Minibinder mutants against a nuclear transport factor 2 family protein from Alphaproteobacteria

Target sequence: MSAAALEALQEAERAFNAAMVSNDPTRIACTTQDWVLVTPERGPIPAQAILSAIGSGVLSHDTMTKTTHHVHLLGNVATVTGRGQNTGMFRGEPISADEWITGRVTGGGAY

Starting binder: MEFTEDVQLSKNPEKSKILSEYLYYDEEYGIEVLIIEYQYKDDDGDEMYSFVIFDENGNFYWYRSDSEDDLKEKLKEVIEEIKNQ

Folding the sequences together gives this model.
């Protein structure tokens, strides 16, 4: 994979992270319209549930960063596995996470 | 270009790990998938195993079990299901 292609994937990830810390569900939805979050504990959580929690103020993020570790090209999809950290609030309590995350980048066409 | 966070593999890296992360190819059936297997402790502290599979179209398949043998058996079943689509 070229350095330019890798940078484009990382830019898409940074845009997603920036949308999340904006705490604006409309901005997040513009970057992730078919988003589904799968956790080890619960399986698929549809984006609408997460967007509703952010829109109501139940969930918010203050910081969100990710360091890329593995990238795989798989047809028209790139997967980006990395170590992510975030902070925020959930139900009025501070939260923080340090986690392994695999995300998708779709619709770029140049992979 | 659209990024999503589809799989949160662990909320606590000290209590969980990625067991494997690899591309699986089967040229006879024309499939290519990314398979990630991981291990973690649940809220009660019990050992859990999980996998996720991403396909070429951006679909994914997920499973978890308290038995590694059950996870491996289910993984084979899901791969066979993908082959038969």
């Amino acid at each position: 994979m070229s350095a330019a292609a890798l940078e484009a994937l990382q830019e898409a990830e940074r845009a997603f992270n920036a949308a999340m810390v904006s705490n604006d569900p409309t901005r997040i939805a513009c970057t992730t319209q078919d988003w589904v979050l799968v956790t080890p504990e619960r399986g698929p959580i549809p984006a609408q549930a997460i967007l509703s929690a952010i829109g109501s103020g139940v969930l918010s993020h203050d910081t969100m960063t990710k360091t890329t570790h593995h990238v795989h090209l798989l047809g028209n999809v790139a997967t980006v596995t990395g170590r992510g950290q975030n902070t925020g609030m959930f139900r009025g309590e501070p939260i923080s996470a340090d986690e392994w995350i695999t995300g998708r980048v779709t619709g770029g066409g140049a992979y | 270009m659209e990024f999503t966070e589809d799989v949160q593999l662990s909320k606590n890296p000290e209590k969980s790990k990625i067991l494997s992360e690899y591309l699986y190819y089967d040229e006879e059936y024309g499939i290519e998938v990314l398979i990630i297997e991981y291990q973690y402790k649940d809220d009660d502290g019990d050992e859990m195993y999980s996998f996720v599979i991403f396909d070429e179209n951006g679909n994914f398949y997920w499973y978890r079990s308290d038995s590694e043998d059950d996870l491996k058996e289910k993984l084979k079943e899901v791969i066979e299901e993908i082959k038969n689509q």

All structures here were modelled, and the effects on binding are estimates that no experiment has checked.

1. E32L replaced a third-strand binder glutamate that lay against target Leu74. Predicted binding was essentially unchanged, and the starting binder remained the working design. Leucine met the same residue, suggesting that this contact did not need a charge.

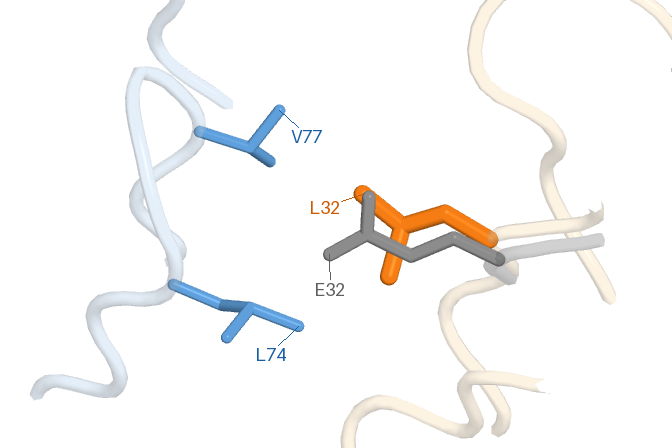
E32L beside target Leu74 and Val77, with the old side chain gray, the new one orange and target residues blue. Only one of the repeated predictions is pictured each time, with dashes for its possible hydrogen bonds; the text follows the consensus of the predictions, so the two can differ.

2. K11M changed a first-strand lysine that only grazed target Glu41, Asp98 and Glu99. Computed binding went up, and this mutant became the working design. Methionine settled against target Pro40 and Trp100, and its backbone hydrogen-bonded to Trp100. A flexible nonpolar side chain probably suited those rings and helped anchor the strand.

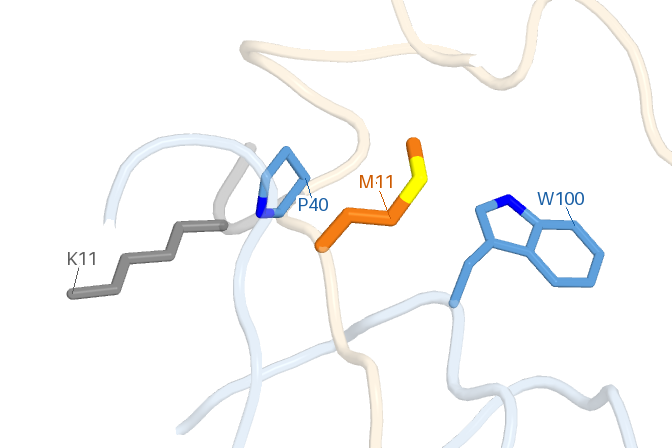
K11M with target Pro40 and Trp100.

3. L9I and Y38L were made together. Binder Leu9 had touched target Val38 and Thr39 and paired its backbone with Thr102, while binder Tyr38 rested on target Pro40. The mutant was less likely to bind, by the model, and was dropped. It had no reliable pose, so neither mutation could be singled out.

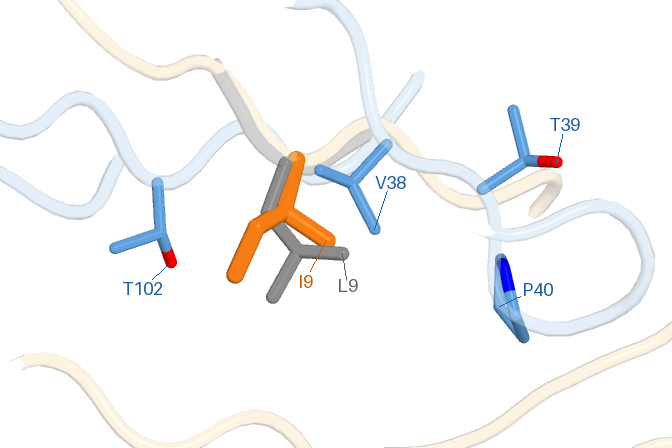
L9I with target Val38, Thr39, Pro40 and Thr102.

4. F60Y added a hydroxyl to a fifth-strand phenylalanine lying against target Val38 and Pro44. Predicted binding was reduced, and Phe60 stayed. The complex could not be placed with confidence, but a polar group may have been costly on this nonpolar patch.

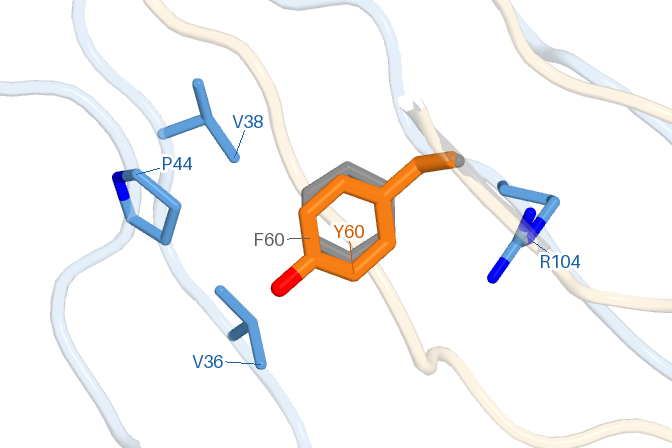
F60Y with target Val36, Val38, Pro44 and Arg104.

5. M1H altered the binder's first residue, which had no consistent contact with the target. Computed binding stayed about level, and the mutation was not kept. Histidine only brushed target Gly109 and Ala110, as might be expected of a loose chain end.

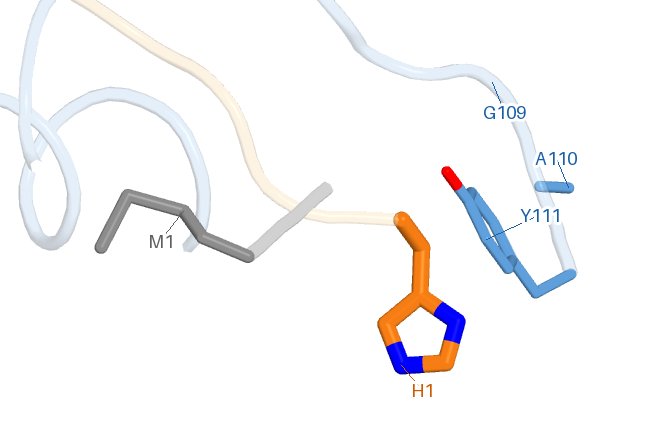
M1H near target Gly109, Ala110 and Tyr111.

6. L9F put an aromatic ring in place of the leucine beside target Val38, Thr39 and Thr102. The modelled interaction got weaker, so leucine was retained. No dependable pose emerged; the ring may have fitted poorly where the two chains paired.

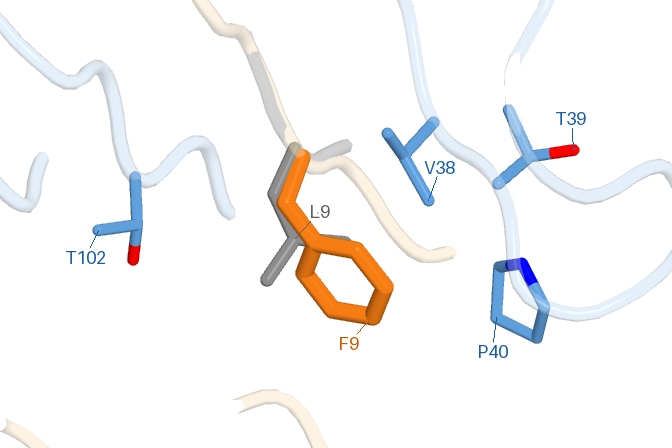
L9F with target Val38, Thr39, Pro40 and Thr102.

7. D6E was combined with L34Y. Binder Asp6 had formed backbone hydrogen bonds with target Val36 and Arg104 and a salt bridge to that arginine; binder Leu34 touched target His72 and Thr79. Computed binding went down, and both were discarded. The pose was too uncertain to interpret, though either larger side chain could have disturbed a close fit.

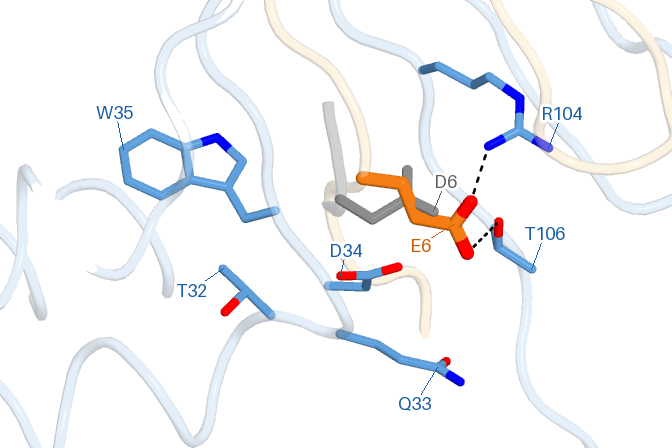
D6E with target Gln33, Trp35, Arg104, Thr106 and neighbours.

8. E5A and E56D shortened two binder glutamates. Glu5 had lain against target Phe16, Val105 and the like-charged Glu13, with a backbone hydrogen bond to Thr32. Glu56, in a loop, touched target Leu74. By the model, this mutant was less likely to bind, and it was set aside without a trustworthy pose. Any relief of charge repulsion may have been outweighed by lost contact at either site.

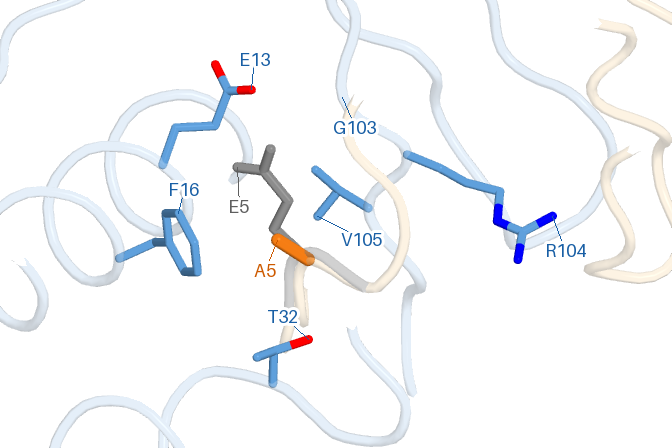
E5A with target Glu13, Phe16, Thr32, Val105 and neighbours.

9. T4R and E21N changed two hydrogen-bonding binder residues. Thr4 had bonded to target Thr106 through both backbone and side chain, and Glu21 to target His70 and Thr81. Predicted binding was reduced, and neither was carried forward. Disrupted polar contacts were a possible cause, but the model found no convincing pose to show it.

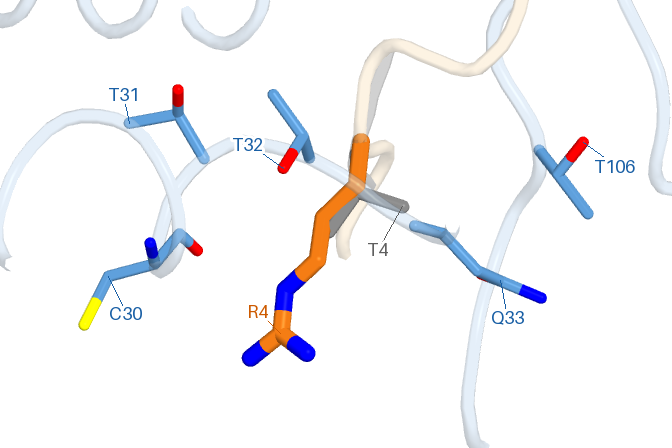
T4R with target Thr31, Thr32, Gln33 and Thr106.

10. E5V and E56Q returned to the binder glutamates next to target Glu13 and Phe16 and next to target Leu74, respectively. The modelled interaction got stronger, and both entered the working design. Val5 lay against Glu13 and Phe16, Gln56 still met Leu74, and binder Gln8 gained contact with Phe16. Valine plausibly removed repulsion while offering more nonpolar surface and strand preference than alanine, although its share could not be separated from glutamine's.

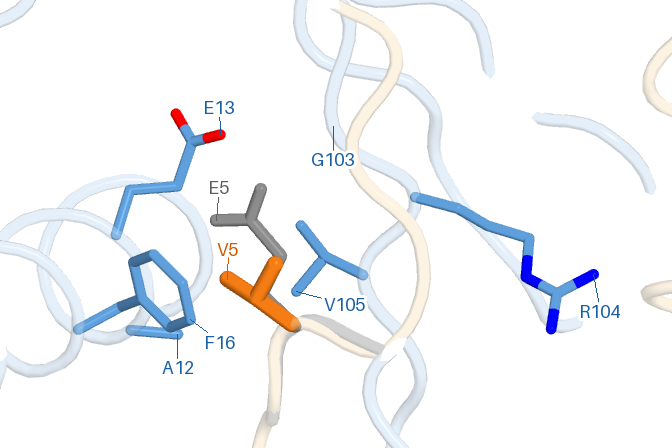
E5V with target Ala12, Glu13, Phe16 and Val105.

11. E32D shortened the binder glutamate resting on target Leu74. Computed binding fell, so Glu32 stayed. Aspartate scarcely reached Leu74, binder Gln56 lost it too, and binder Phe54 left target Thr102, though binder Leu23 picked up Leu74. Since leucine had been tolerated, aspartate probably offered too little nonpolar surface.

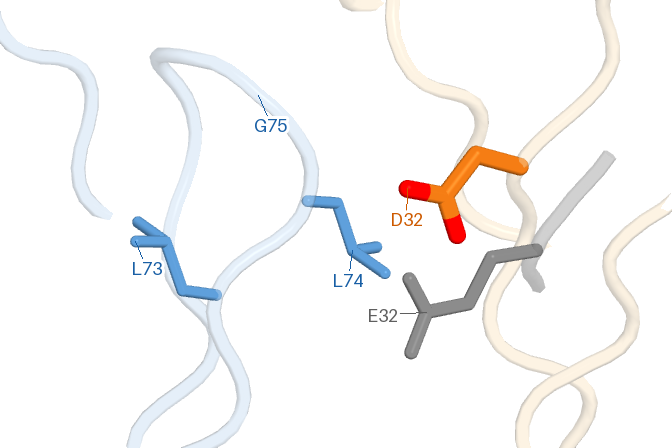
E32D beside target Leu73, Leu74 and Gly75.

12. F3P replaced a loop phenylalanine that touched target Ala8, Leu9, Val105, Thr106 and Gly107. Predicted binding was greatly improved, and proline joined the working design. It touched only target Gly108, while binder Glu21 lost its hydrogen bond to target Thr81 and binder Phe54 lost contact with target Thr102. The contacts did not explain the gain; proline may have stiffened the approach to the first strand.

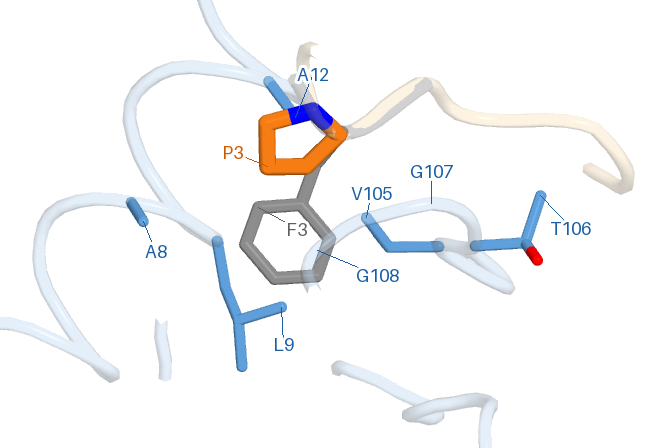
F3P with target Ala8, Leu9, Val105, Gly108 and neighbours.

13. L9F was tried on the updated working design, where binder Leu9 touched target Val38, Thr39 and Thr102. The modelled interaction got much weaker, and leucine again stayed. Phenylalanine kept the backbone bond to Thr102 and the contacts with Val38 and Thr39, but traded side-chain contact with Thr102 for target Pro40. Despite new contacts elsewhere along the strand, its shape seemed to suit the site poorly.

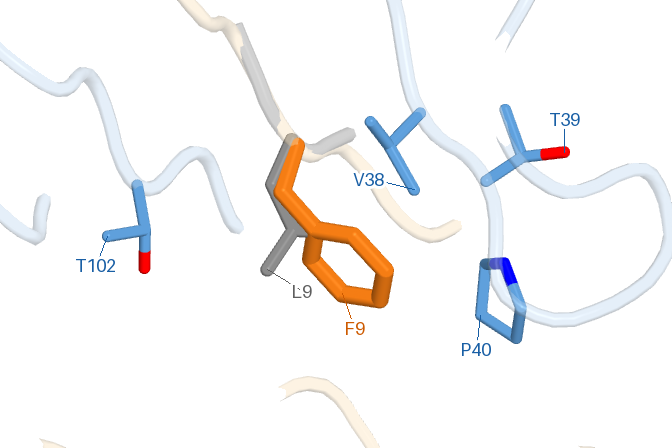
L9F among target Val38, Thr39, Pro40 and Thr102.

14. M1H was paired with W62Y. Binder Met1 had just skimmed target Gly107, while binder Trp62 hydrogen-bonded to the backbone of target Pro40 and lay along Arg42, Gly43 and Pro44. The mutant was more likely to bind, by the model, and became the working design. Tyrosine preserved those contacts and also leaned on Pro40, though binder Leu9 lost target Thr39. His1 remained peripheral and had earlier been neutral alone, so the smaller ring's fit to this loop was the likelier cause.

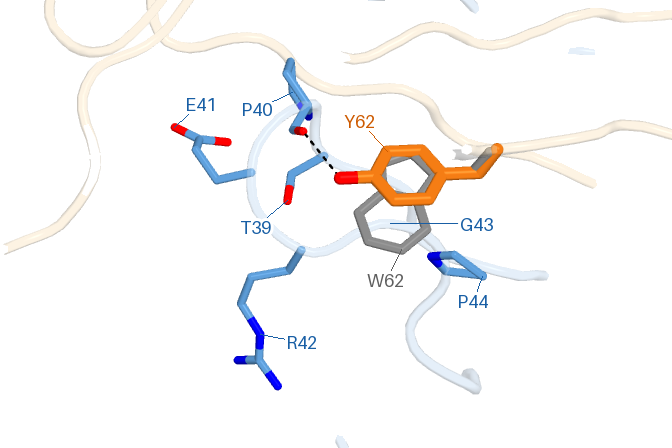
W62Y along the target segment from Thr39 to Pro44.

15. H1T and Y38W changed the binder histidine at the edge of target Gly107 and the tyrosine on target Pro40. Computed binding hardly moved, and neither was adopted. Thr1 stayed peripheral, while Trp38 covered Pro40 and reached target Val38. The larger ring apparently had room but brought no clear benefit.

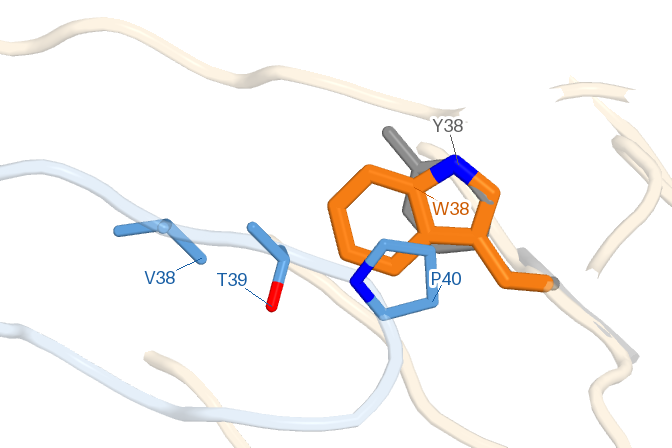
Y38W with target Val38, Thr39 and Pro40.

16. D6H and E21F removed two binder acids: Asp6, salt-bridged to target Arg104, and Glu21, hydrogen-bonded to target His70. Computed binding went down sharply, and both acids were retained. His6 kept the backbone pairing and reached target Gln33 and Thr106, but the salt bridge was gone. Phe21 touched target Thr81 without bonding to His70, and binder Gln8, Leu34 and Tyr62 each lost a contact. Either missing polar interaction could have driven the decline.

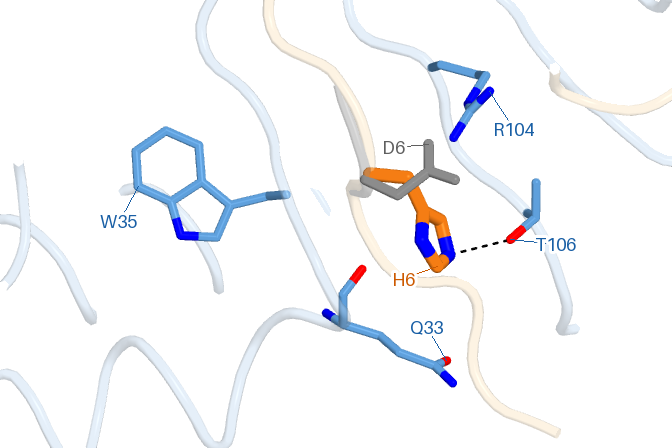
D6H with target Gln33, Trp35, Arg104 and Thr106.

17. E2S and E32M replaced a binder glutamate loosely near target Thr106 and Gly107 and the one on target Leu74. Predicted binding was about the same, leaving the working design as it was. Ser2 only skirted Gly107, and Met32 maintained the Leu74 contact, again suggesting that nonpolar surface mattered more than charge there.

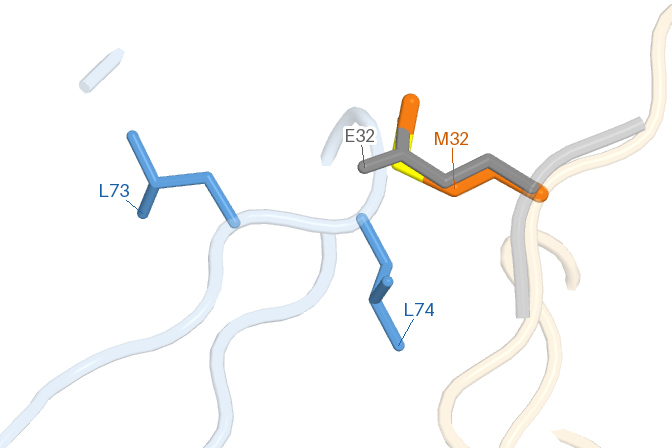
E32M beside target Leu73 and Leu74.

18. G58Y added a ring to a fifth-strand glycine whose backbone hydrogen-bonded to target Arg104. The modelled interaction was little changed, and glycine stayed. Tyrosine kept that bond and reached target Asn76, Val77 and Thr106. The added contact may have been offset by the loss of glycine's backbone freedom.

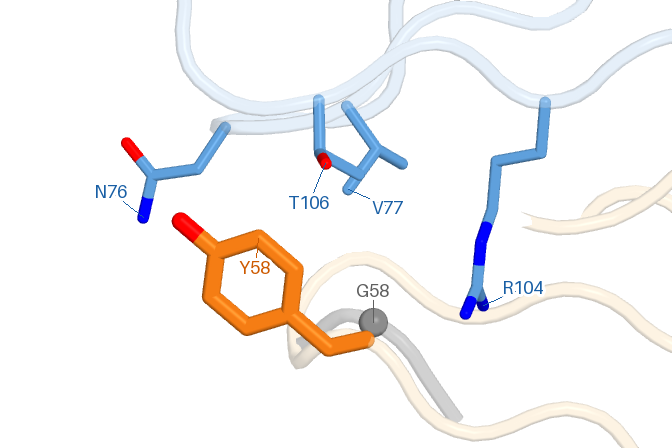
G58Y with target Asn76, Val77, Arg104 and Thr106.

The best design overall came from mutant 14 and carried M1H, F3P, E5V, K11M, E56Q and W62Y. It had a confidently modelled interface and was predicted to be far more likely to bind than the starting binder.

Final binder: HEPTVDVQLSMNPEKSKILSEYLYYDEEYGIEVLIIEYQYKDDDGDEMYSFVIFDQNGNFYYYRSDSEDDLKEKLKEVIEEIKNQ

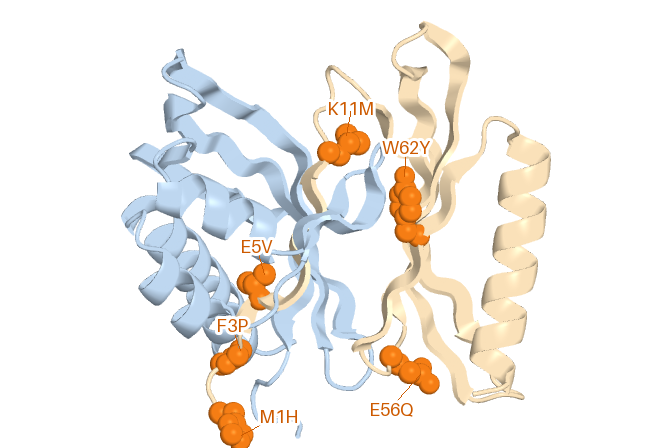
The final complex, with the target pale blue, the binder pale orange and side chains that differ from the start as orange spheres.

The predictions favored a binder whose first strand, from Thr4 to Met11, paired with the target backbone at Val36 and Val38 on one side and from Trp100 to Thr106 on the other. They preferred proline at binder position 3, leucine at 9, and methionine at 11 against target Pro40 and Trp100. Valine at 5, facing target Glu13 and Phe16, was favored together with glutamine at 56. Binder Asp6 opposite target Arg104 and binder Glu21 opposite target His70 looked worth keeping, although each was changed only alongside another mutation.

Elsewhere, the models favored aromatic side chains along the target's Val38 to Pro44 segment: phenylalanine at binder position 60, tyrosine at 62, and tyrosine or tryptophan at 38. Binder position 32 accepted glutamate, leucine or methionine against target Leu74, while the substitutions tried at 1, 2 and 58 appeared to matter little. The clearest things to avoid, by these predictions, were phenylalanine at 9, tyrosine at 60, aspartate at 32, and removing the acids at 6 and 21 together.